The target is the protein component of ribonuclease P, the enzyme that trims precursor tRNAs, from an unclassified alphaproteobacterium; the sequence may cover just one domain. The site spans a helix near the N-terminus and neighboring strands and loops, mixing basic side chains with a phenylalanine and prolines.

Target: MPRLKKREDFIRLSKFGRKVGMRHFVLQVAPRPSGDAVNSEPRIGLTASRRVGGAVQRNRARRRLCSLAEQVINLNARPDQDYVLIARSEILSASFGQLKLELERALDKLNLRRRASDNR

Starting nanobody: QVQLQESGGGLVQAGGSLRLSCKASGISLRYFVVTWYRQAPGKERELVALINPEGDTYTVDSVKGRFTISRDNVQNTVYLEMNNLKPEDTAVYYCNAQSQTSPDDYWGQGTQVTVSS

This is the structural model for those sequences.
């Protein structure tokens, strides 16, 4: 699953993206920039809020978001988008099942579910 | 009912200029992220430029320095000023208005831009 790593990409998502705040994370979504016409794979950025804690806590939070993104966004979300997940401190104690349902609800709120006829 | 209408397309020689307009009714564009996309024959639709409610703009690298997005809140219109046009800019250009907090997503019908060499 391709990753967003450039600061400019995170700024673009923050300024131009749609966002949904959930208990355990914030989801941001924006269109992919052009340049990869045959690539239909979503790109994912993972960050942690400063309220999550120190580096160890933030790295653990990012690892949980990584697993979440691979299972939900990579499989079930519209592929023509860039996604950023921002961990909130509550993520450290959440069950993975709760996180998965919560991310699916966030995708529903923005109509971002992958369609069965996605040959585009 | 919401409508977005693109205009200003046409045939132009390489090196020339065009200004596209996206005029809205039924919504106020100042509250939306407004995006210009383009789609050339046989290619996927690609992002060109964005403007948000705060007036921040983003332009993709392939057209940076040549294309400028802007908004006129009085006319409820977003513009794409295209300079130094190249044959690879030939495409149908689409206007999109998207709410940052809801699934509201509106599209125009597109306007053809053709750049001859």
């Amino acid at each position: 699953m391709p990753r967003l790593k450039k600061r400019e990409d995170f700024i673009r998502l923050s300024k131009f993206g749609r966002k949904v705040g959930m208990r355990h994370f914030v989801l941001q979504v924006a269109p992919r920039p052009s340049g990869d016409a045959v690539n239909s794979e979503p790109r994912i950025g993972l960050t942690a809020s400063r309220r999550v804690g120190g580096a160890v806590q933030r790295n653990r939070a990012r690892r949980r978001l990584c697993s979440l993104a691979e299972q939900v966004i990579n499989l079930n979300a519209r592929p023509d988008q860039d996604y950023v997940l921002i961990a909130r401190s509550e993520i450290l104690s959440a069950s993975f099942g709760q996180l998965k349902l919560e991310l699916e609800r966030a995708l529903d709120k923005l109509n971002l579910r992958r369609r069965a006829s996605d040959n585009r | 009912q919401v409508q977005l209408q693109e205009s200003g397309g046409g045939l132009v020689q390489a090196g020339g200029s065009l200004r596209l307009s996206c005029k809205a009714s039924g919504i106020s564009l100042r509250y939306f992220v407004v995006t210009w996309y383009r789609q050339a024959p046989g290619k996927e639709r690609e992002l060109v430029a964005l403007i948000n409610p705060e007036g921040d703009t983003y332009t993709v690298d392939s057209v940076k320095g040549r294309f400028t997005i802007s908004r006129d809140n009085v006319q409820n219109t977003v513009y794409l000023e295209m300079n130094n046009l190249k044959p690879e800019d030939t495409a149908v250009y689409y206007c999109n208005a998207q709410s940052q907090t809801s699934p509201d997503d509106y599209w125009g019908q597109g306007t053809q831009v053709t750049v001859s060499s």

Every structure and change in binding here is computed, and none is measured. Numbering is sequential along each chain rather than by an antibody scheme. Each design adds nanobody substitutions to the baseline, the best design so far.

We begin with S99D+S102Y in CDR3. Both serines graze target R18, and S102 also brushes target L110. The design is inferior by the score. It has no reliable pose, so whether the added charge or the bulk is responsible stays open.

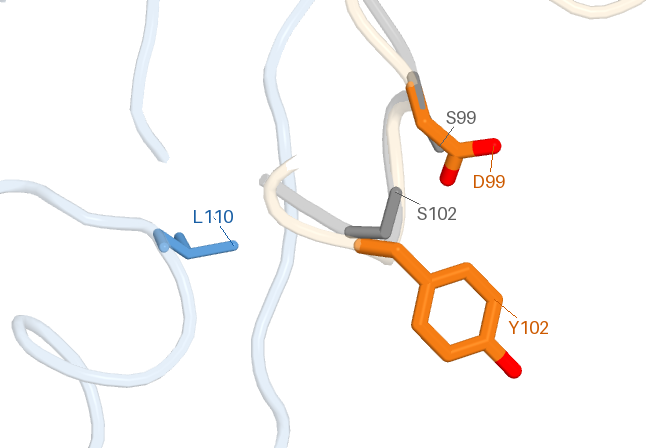
S99D+S102Y near target L110, with old side chains gray, new ones orange and target residues blue. These views use one predicted model apiece and draw its polar contacts as dashes; the text goes by what most predictions agree on, which may be fewer bonds.

In N52I+Q100W, two amides are replaced. CDR2's N52 rests on target F16 and hydrogen-bonds to the K15 backbone. CDR3's Q100 bonds to the target backbone at K15 and G17, while its main chain pairs with K19. A much weaker binder is expected. The pose is uncertain, but neither replacement can reproduce an amide's hydrogen bonding.

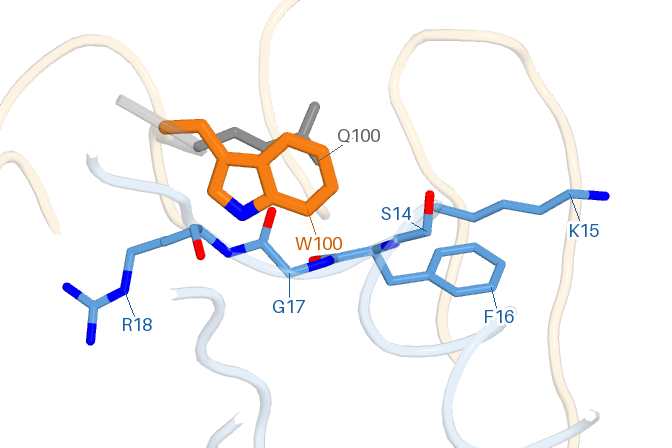
Q100W overlaid on the baseline pose, beside target S14 through R18.

S102G+D105A trims two CDR3 side chains: S102, at the fringe of target R18 and L110, and D105, which has no steady contact. This design is superior by the score and becomes the baseline. The G102 backbone hydrogen-bonds to R18, while nanobody Q98 loses its bond to that arginine and A105 still has no steady partner. Glycine may let the loop settle differently, though either substitution could be responsible.

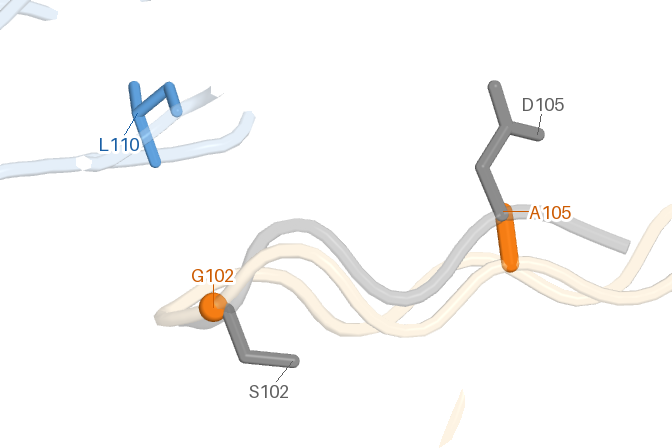
S102G+D105A, shown with target L110.

D56G+T57L alters CDR2, where D56 lies against target K15 and F16 and forms a salt bridge with the lysine; T57 only skims F16. Predicted binding is far weaker. No convincing pose emerges, and losing the charge pair is a plausible cause.

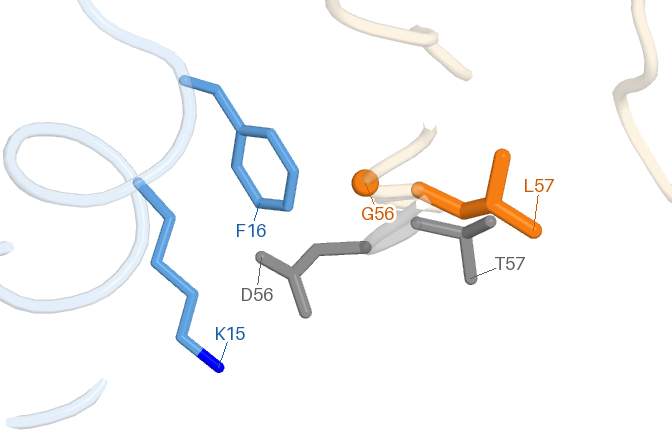
D56G+T57L beside target K15 and F16.

L50E+N52W changes two CDR2 residues touching target F16, with N52 also bonding to the K15 backbone. The result is far inferior by the score. The model cannot place it reliably; a charge and a bulky ring may both fit poorly around the phenylalanine.

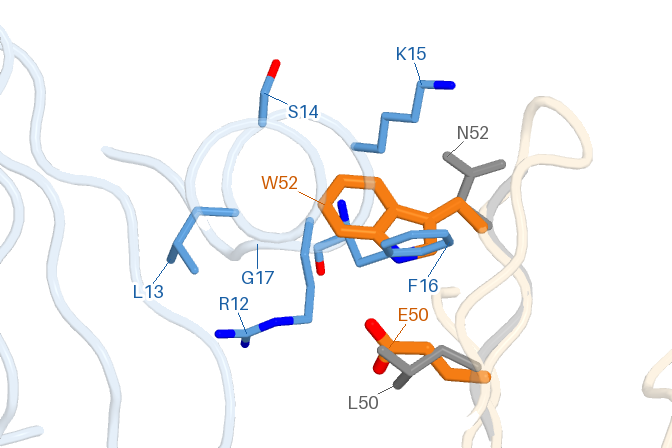
L50E+N52W overlaid on the baseline pose, with target R12 through G17.

D56L+T57Y returns to the aspartate paired with target K15 and the threonine skimming F16. It is expected to be a much weaker binder. Again the pose is unresolved. Leucine, like glycine, cannot form the salt bridge, although position 57 changes in both designs too.

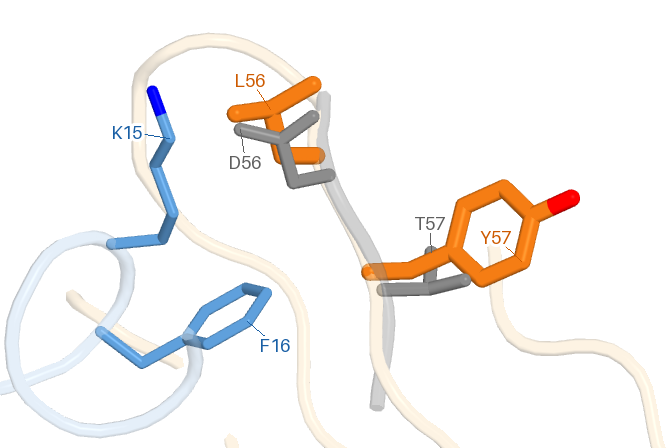
D56L+T57Y next to target K15 and F16.

Next is Q98Y+T101S in CDR3, where Q98 leans on target R18 and T101 grazes K19. A stronger binder is expected, and both substitutions join the baseline. Y98 keeps the R18 contact, reaches target P31 and hydrogen-bonds to the F16 backbone, while nanobody L47 also settles against P31. S101 has no steady contact, so the tyrosine's ring and hydroxyl are the likelier explanation, though not tested alone.

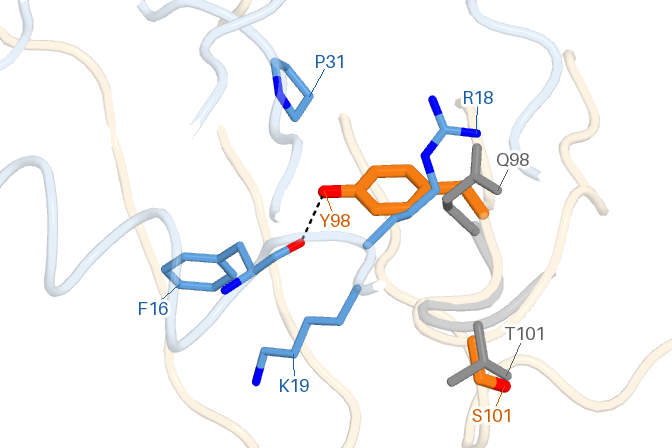
Q98Y+T101S among target F16, R18, K19 and P31.

T57I+Y58Q replaces the threonine at the edge of target F16 and a CDR2 tyrosine lying across R12, F16 and P33. By the score, it is far inferior. I57 remains peripheral, Q58 keeps only F16, and nanobody V60 loses target P33. Glutamine probably lacks the broad face needed to span this patch.

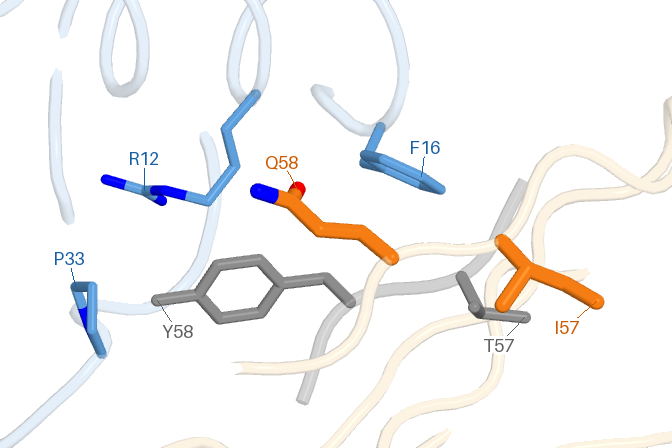
T57I+Y58Q with target R12, F16 and P33.

With L50D+G102Y, the old residues are the leucine against target F16 and the glycine, now only brushing R18 and L110. The prediction is much weaker binding. There is no dependable pose, but as with glutamate, an acid at 50 may be costly to bury beside an aromatic ring.

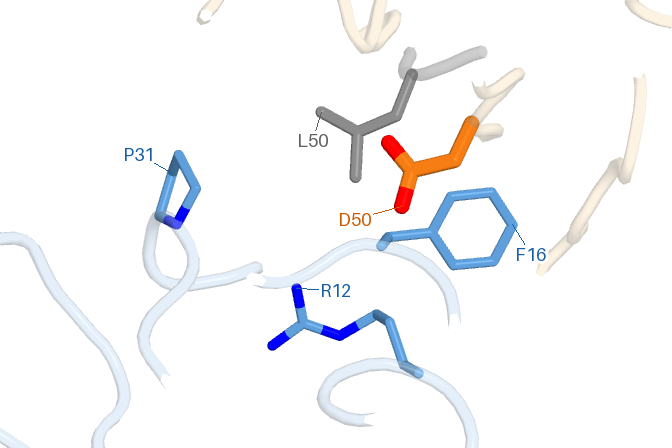
L50D near target R12, F16 and P31.

Q100W+G102Y replaces that same glycine and the glutamine bonded to target K15, G17 and K19. This design is far inferior by the score. W100 merely grazes K19, and nanobody V33 loses target F16. Y102 makes a backbone hydrogen bond to R18, so the lost bonds at 100 look like the greater problem.

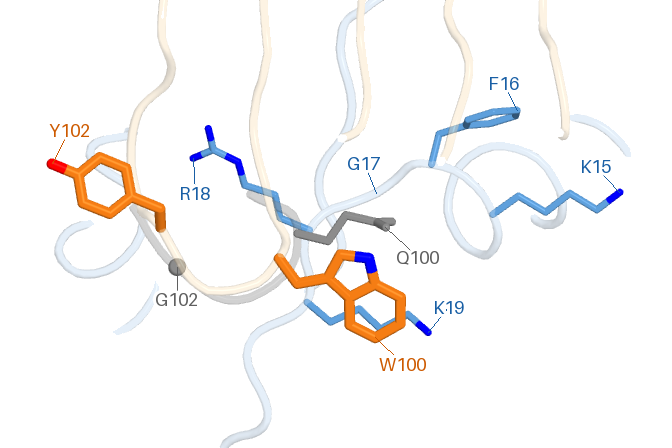
Q100W+G102Y along target K15 through K19.

N52D+S99R changes the asparagine contacting target F16 and the K15 backbone, plus the serine near R18. Expected binding is much weaker. D52 stays on F16 and trades the backbone bond for a salt bridge with K15, while nanobody V33 loses F16. The charge pair may be a poor replacement, or R99, still only brushing R18, may be repelled by it.

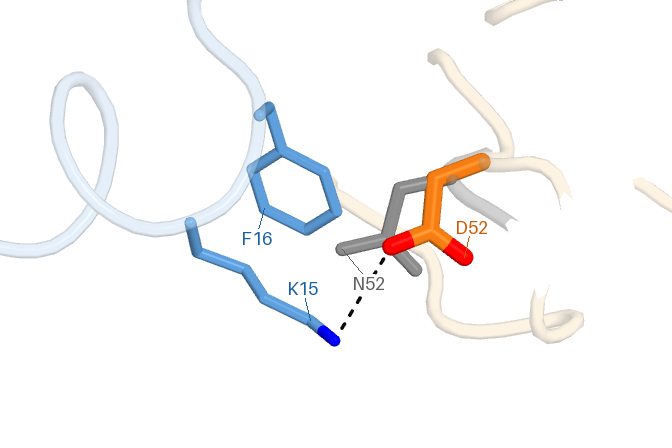
N52D beside target K15 and F16.

In I51G+Q100S, CDR2's I51 has only marginal contact with target F16, while Q100 bonds to the target backbone. The design is inferior by the score. G51 stays marginal, and nanobody L50 gains target R12 and P31. S100 preserves the main-chain pairing with K19 but loses K15 and G17, probably because serine is too short.

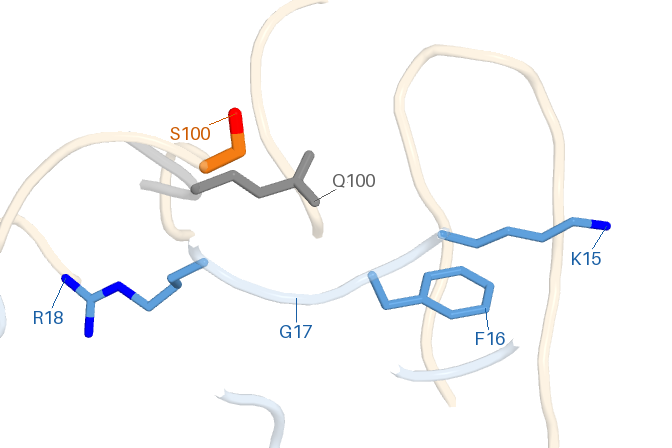
Q100S with target K15 through R18.

N52W+P103Y replaces the asparagine at target K15 and F16 and a CDR3 proline skimming R18 and K109. It is expected to bind far more weakly. No trustworthy pose results; tryptophan may crowd position 52, and removing proline may loosen the loop.

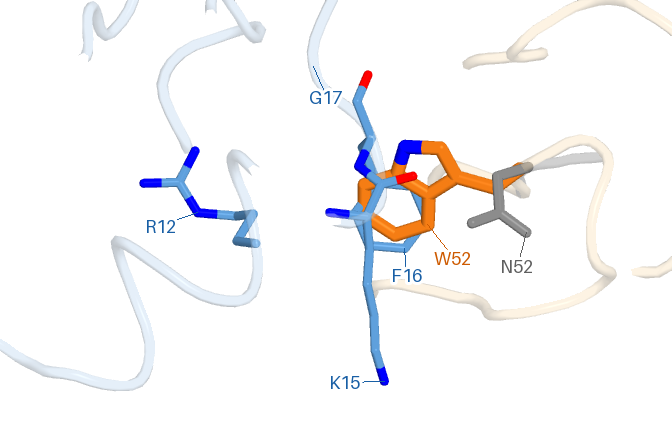
N52W overlaid on the baseline pose, near target R12, K15, F16 and G17.

N52L+P103Q changes the same two residues, with the same starting contacts. The score marks it as far inferior. Its pose is also uncertain. Leucine is close to asparagine in size, which suggests that the hydrogen bond matters beyond fit, though the proline is lost too.

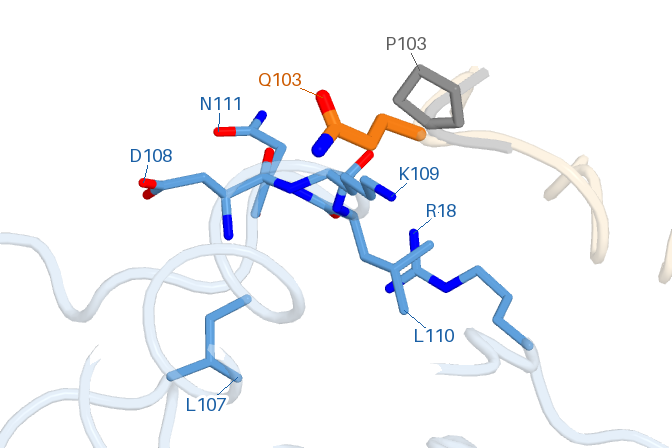
P103Q overlaid on the baseline pose, with target R18 and L107 through N111.

L50G+D56Q removes the leucine on target F16 and the aspartate paired with K15. A weaker binder is expected. Both new residues make only glancing contact, and nanobody L47, Y58 and V60 lose their hold on target P31 or P33. Framework Y37 and E44 gain bonds to the target backbone at R32 and G35, respectively, suggesting a shift that only partly compensates.

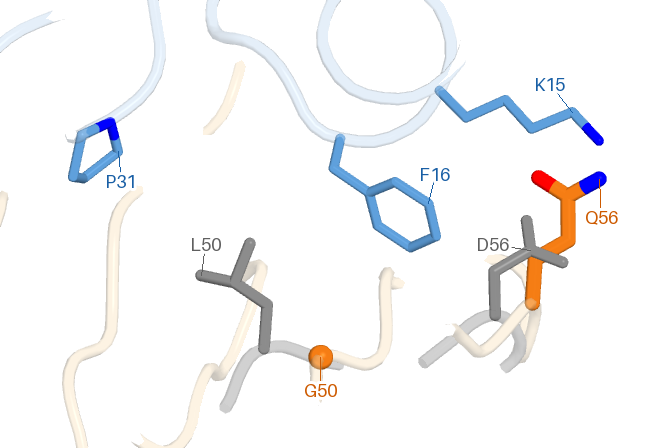
L50G+D56Q with target K15, F16 and P31.

Y58H+P103A exchanges the tyrosine spanning target R12, F16 and P33 and the proline near R18 and K109. It proves far inferior by the score. A103 just brushes target K109 and L110, and H58, like glutamine earlier, retains only F16. The smaller ring seems unable to cover the patch.

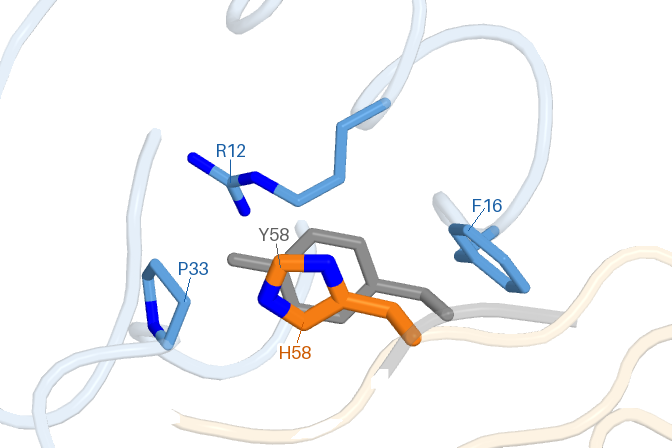
Y58H beside target R12, F16 and P33.

L50Y+Y98A replaces the leucine on target F16 and the tyrosine contacting R18, P31 and the F16 backbone. Much weaker binding is predicted. Y50 touches R12, F16 and P31 and hydrogen-bonds to R12, but A98 hardly reaches R18, and nanobody L47 loses P31. The new contacts apparently cannot offset the missing ring at 98, although Y50 could carry its own cost.

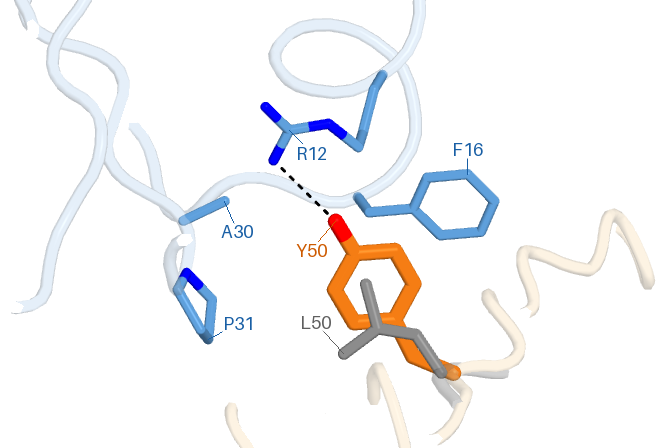
L50Y among target R12, F16, A30 and P31.

Y98V+Q100N shortens both CDR3 residues that bond to the target backbone between K15 and K19. This design is far inferior by the score. Without a reliable pose the cause is unclear, but valine lacks tyrosine's ring and hydroxyl, and asparagine may hold its amide too far away.

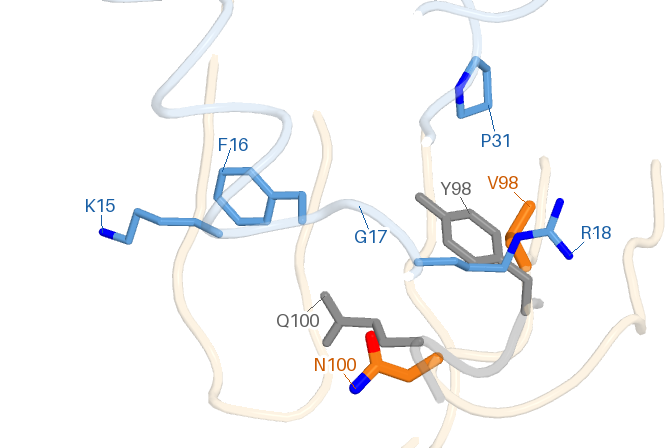
Y98V+Q100N with target K15 through R18 and P31.

The best design overall carries Q98Y+T101S+S102G+D105A. It is expected to be a much stronger binder than the starting nanobody, with moderate confidence in its modelled interface.

Final nanobody: QVQLQESGGGLVQAGGSLRLSCKASGISLRYFVVTWYRQAPGKERELVALINPEGDTYTVDSVKGRFTISRDNVQNTVYLEMNNLKPEDTAVYYCNAYSQSGPDAYWGQGTQVTVSS

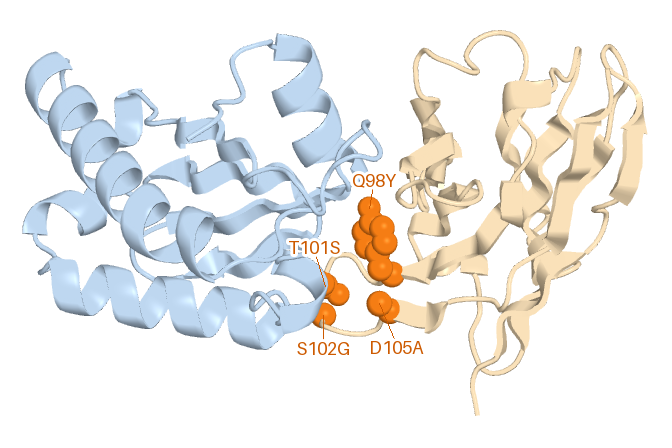
The final complex, with the target pale blue, the nanobody pale orange and the substituted side chains as orange spheres.

The predictions favor a binder that surrounds target F16 and hydrogen-bonds to the neighboring backbone. On the nanobody, that means hydrophobic V33 and L50 against the ring, a neutral amide at 52, and a full-length glutamine at 100. They also favor aspartate at 56 for target K15, tyrosine at 58 across target R12, F16 and P33, and tyrosine at 98 between target R18 and P31. Framework L47 and V60 cover the target's prolines, and small residues suit the CDR3 fringe at 101 and 102.

Substitutions were tested in pairs, so these preferences are inferences. The predictions argue against acids at 50, hydrophobic replacements at 52 or 56, smaller residues at 58 or 98, and either bulkier or shorter side chains at 100. Although the site is basic, no design that adds an acid improves on its baseline.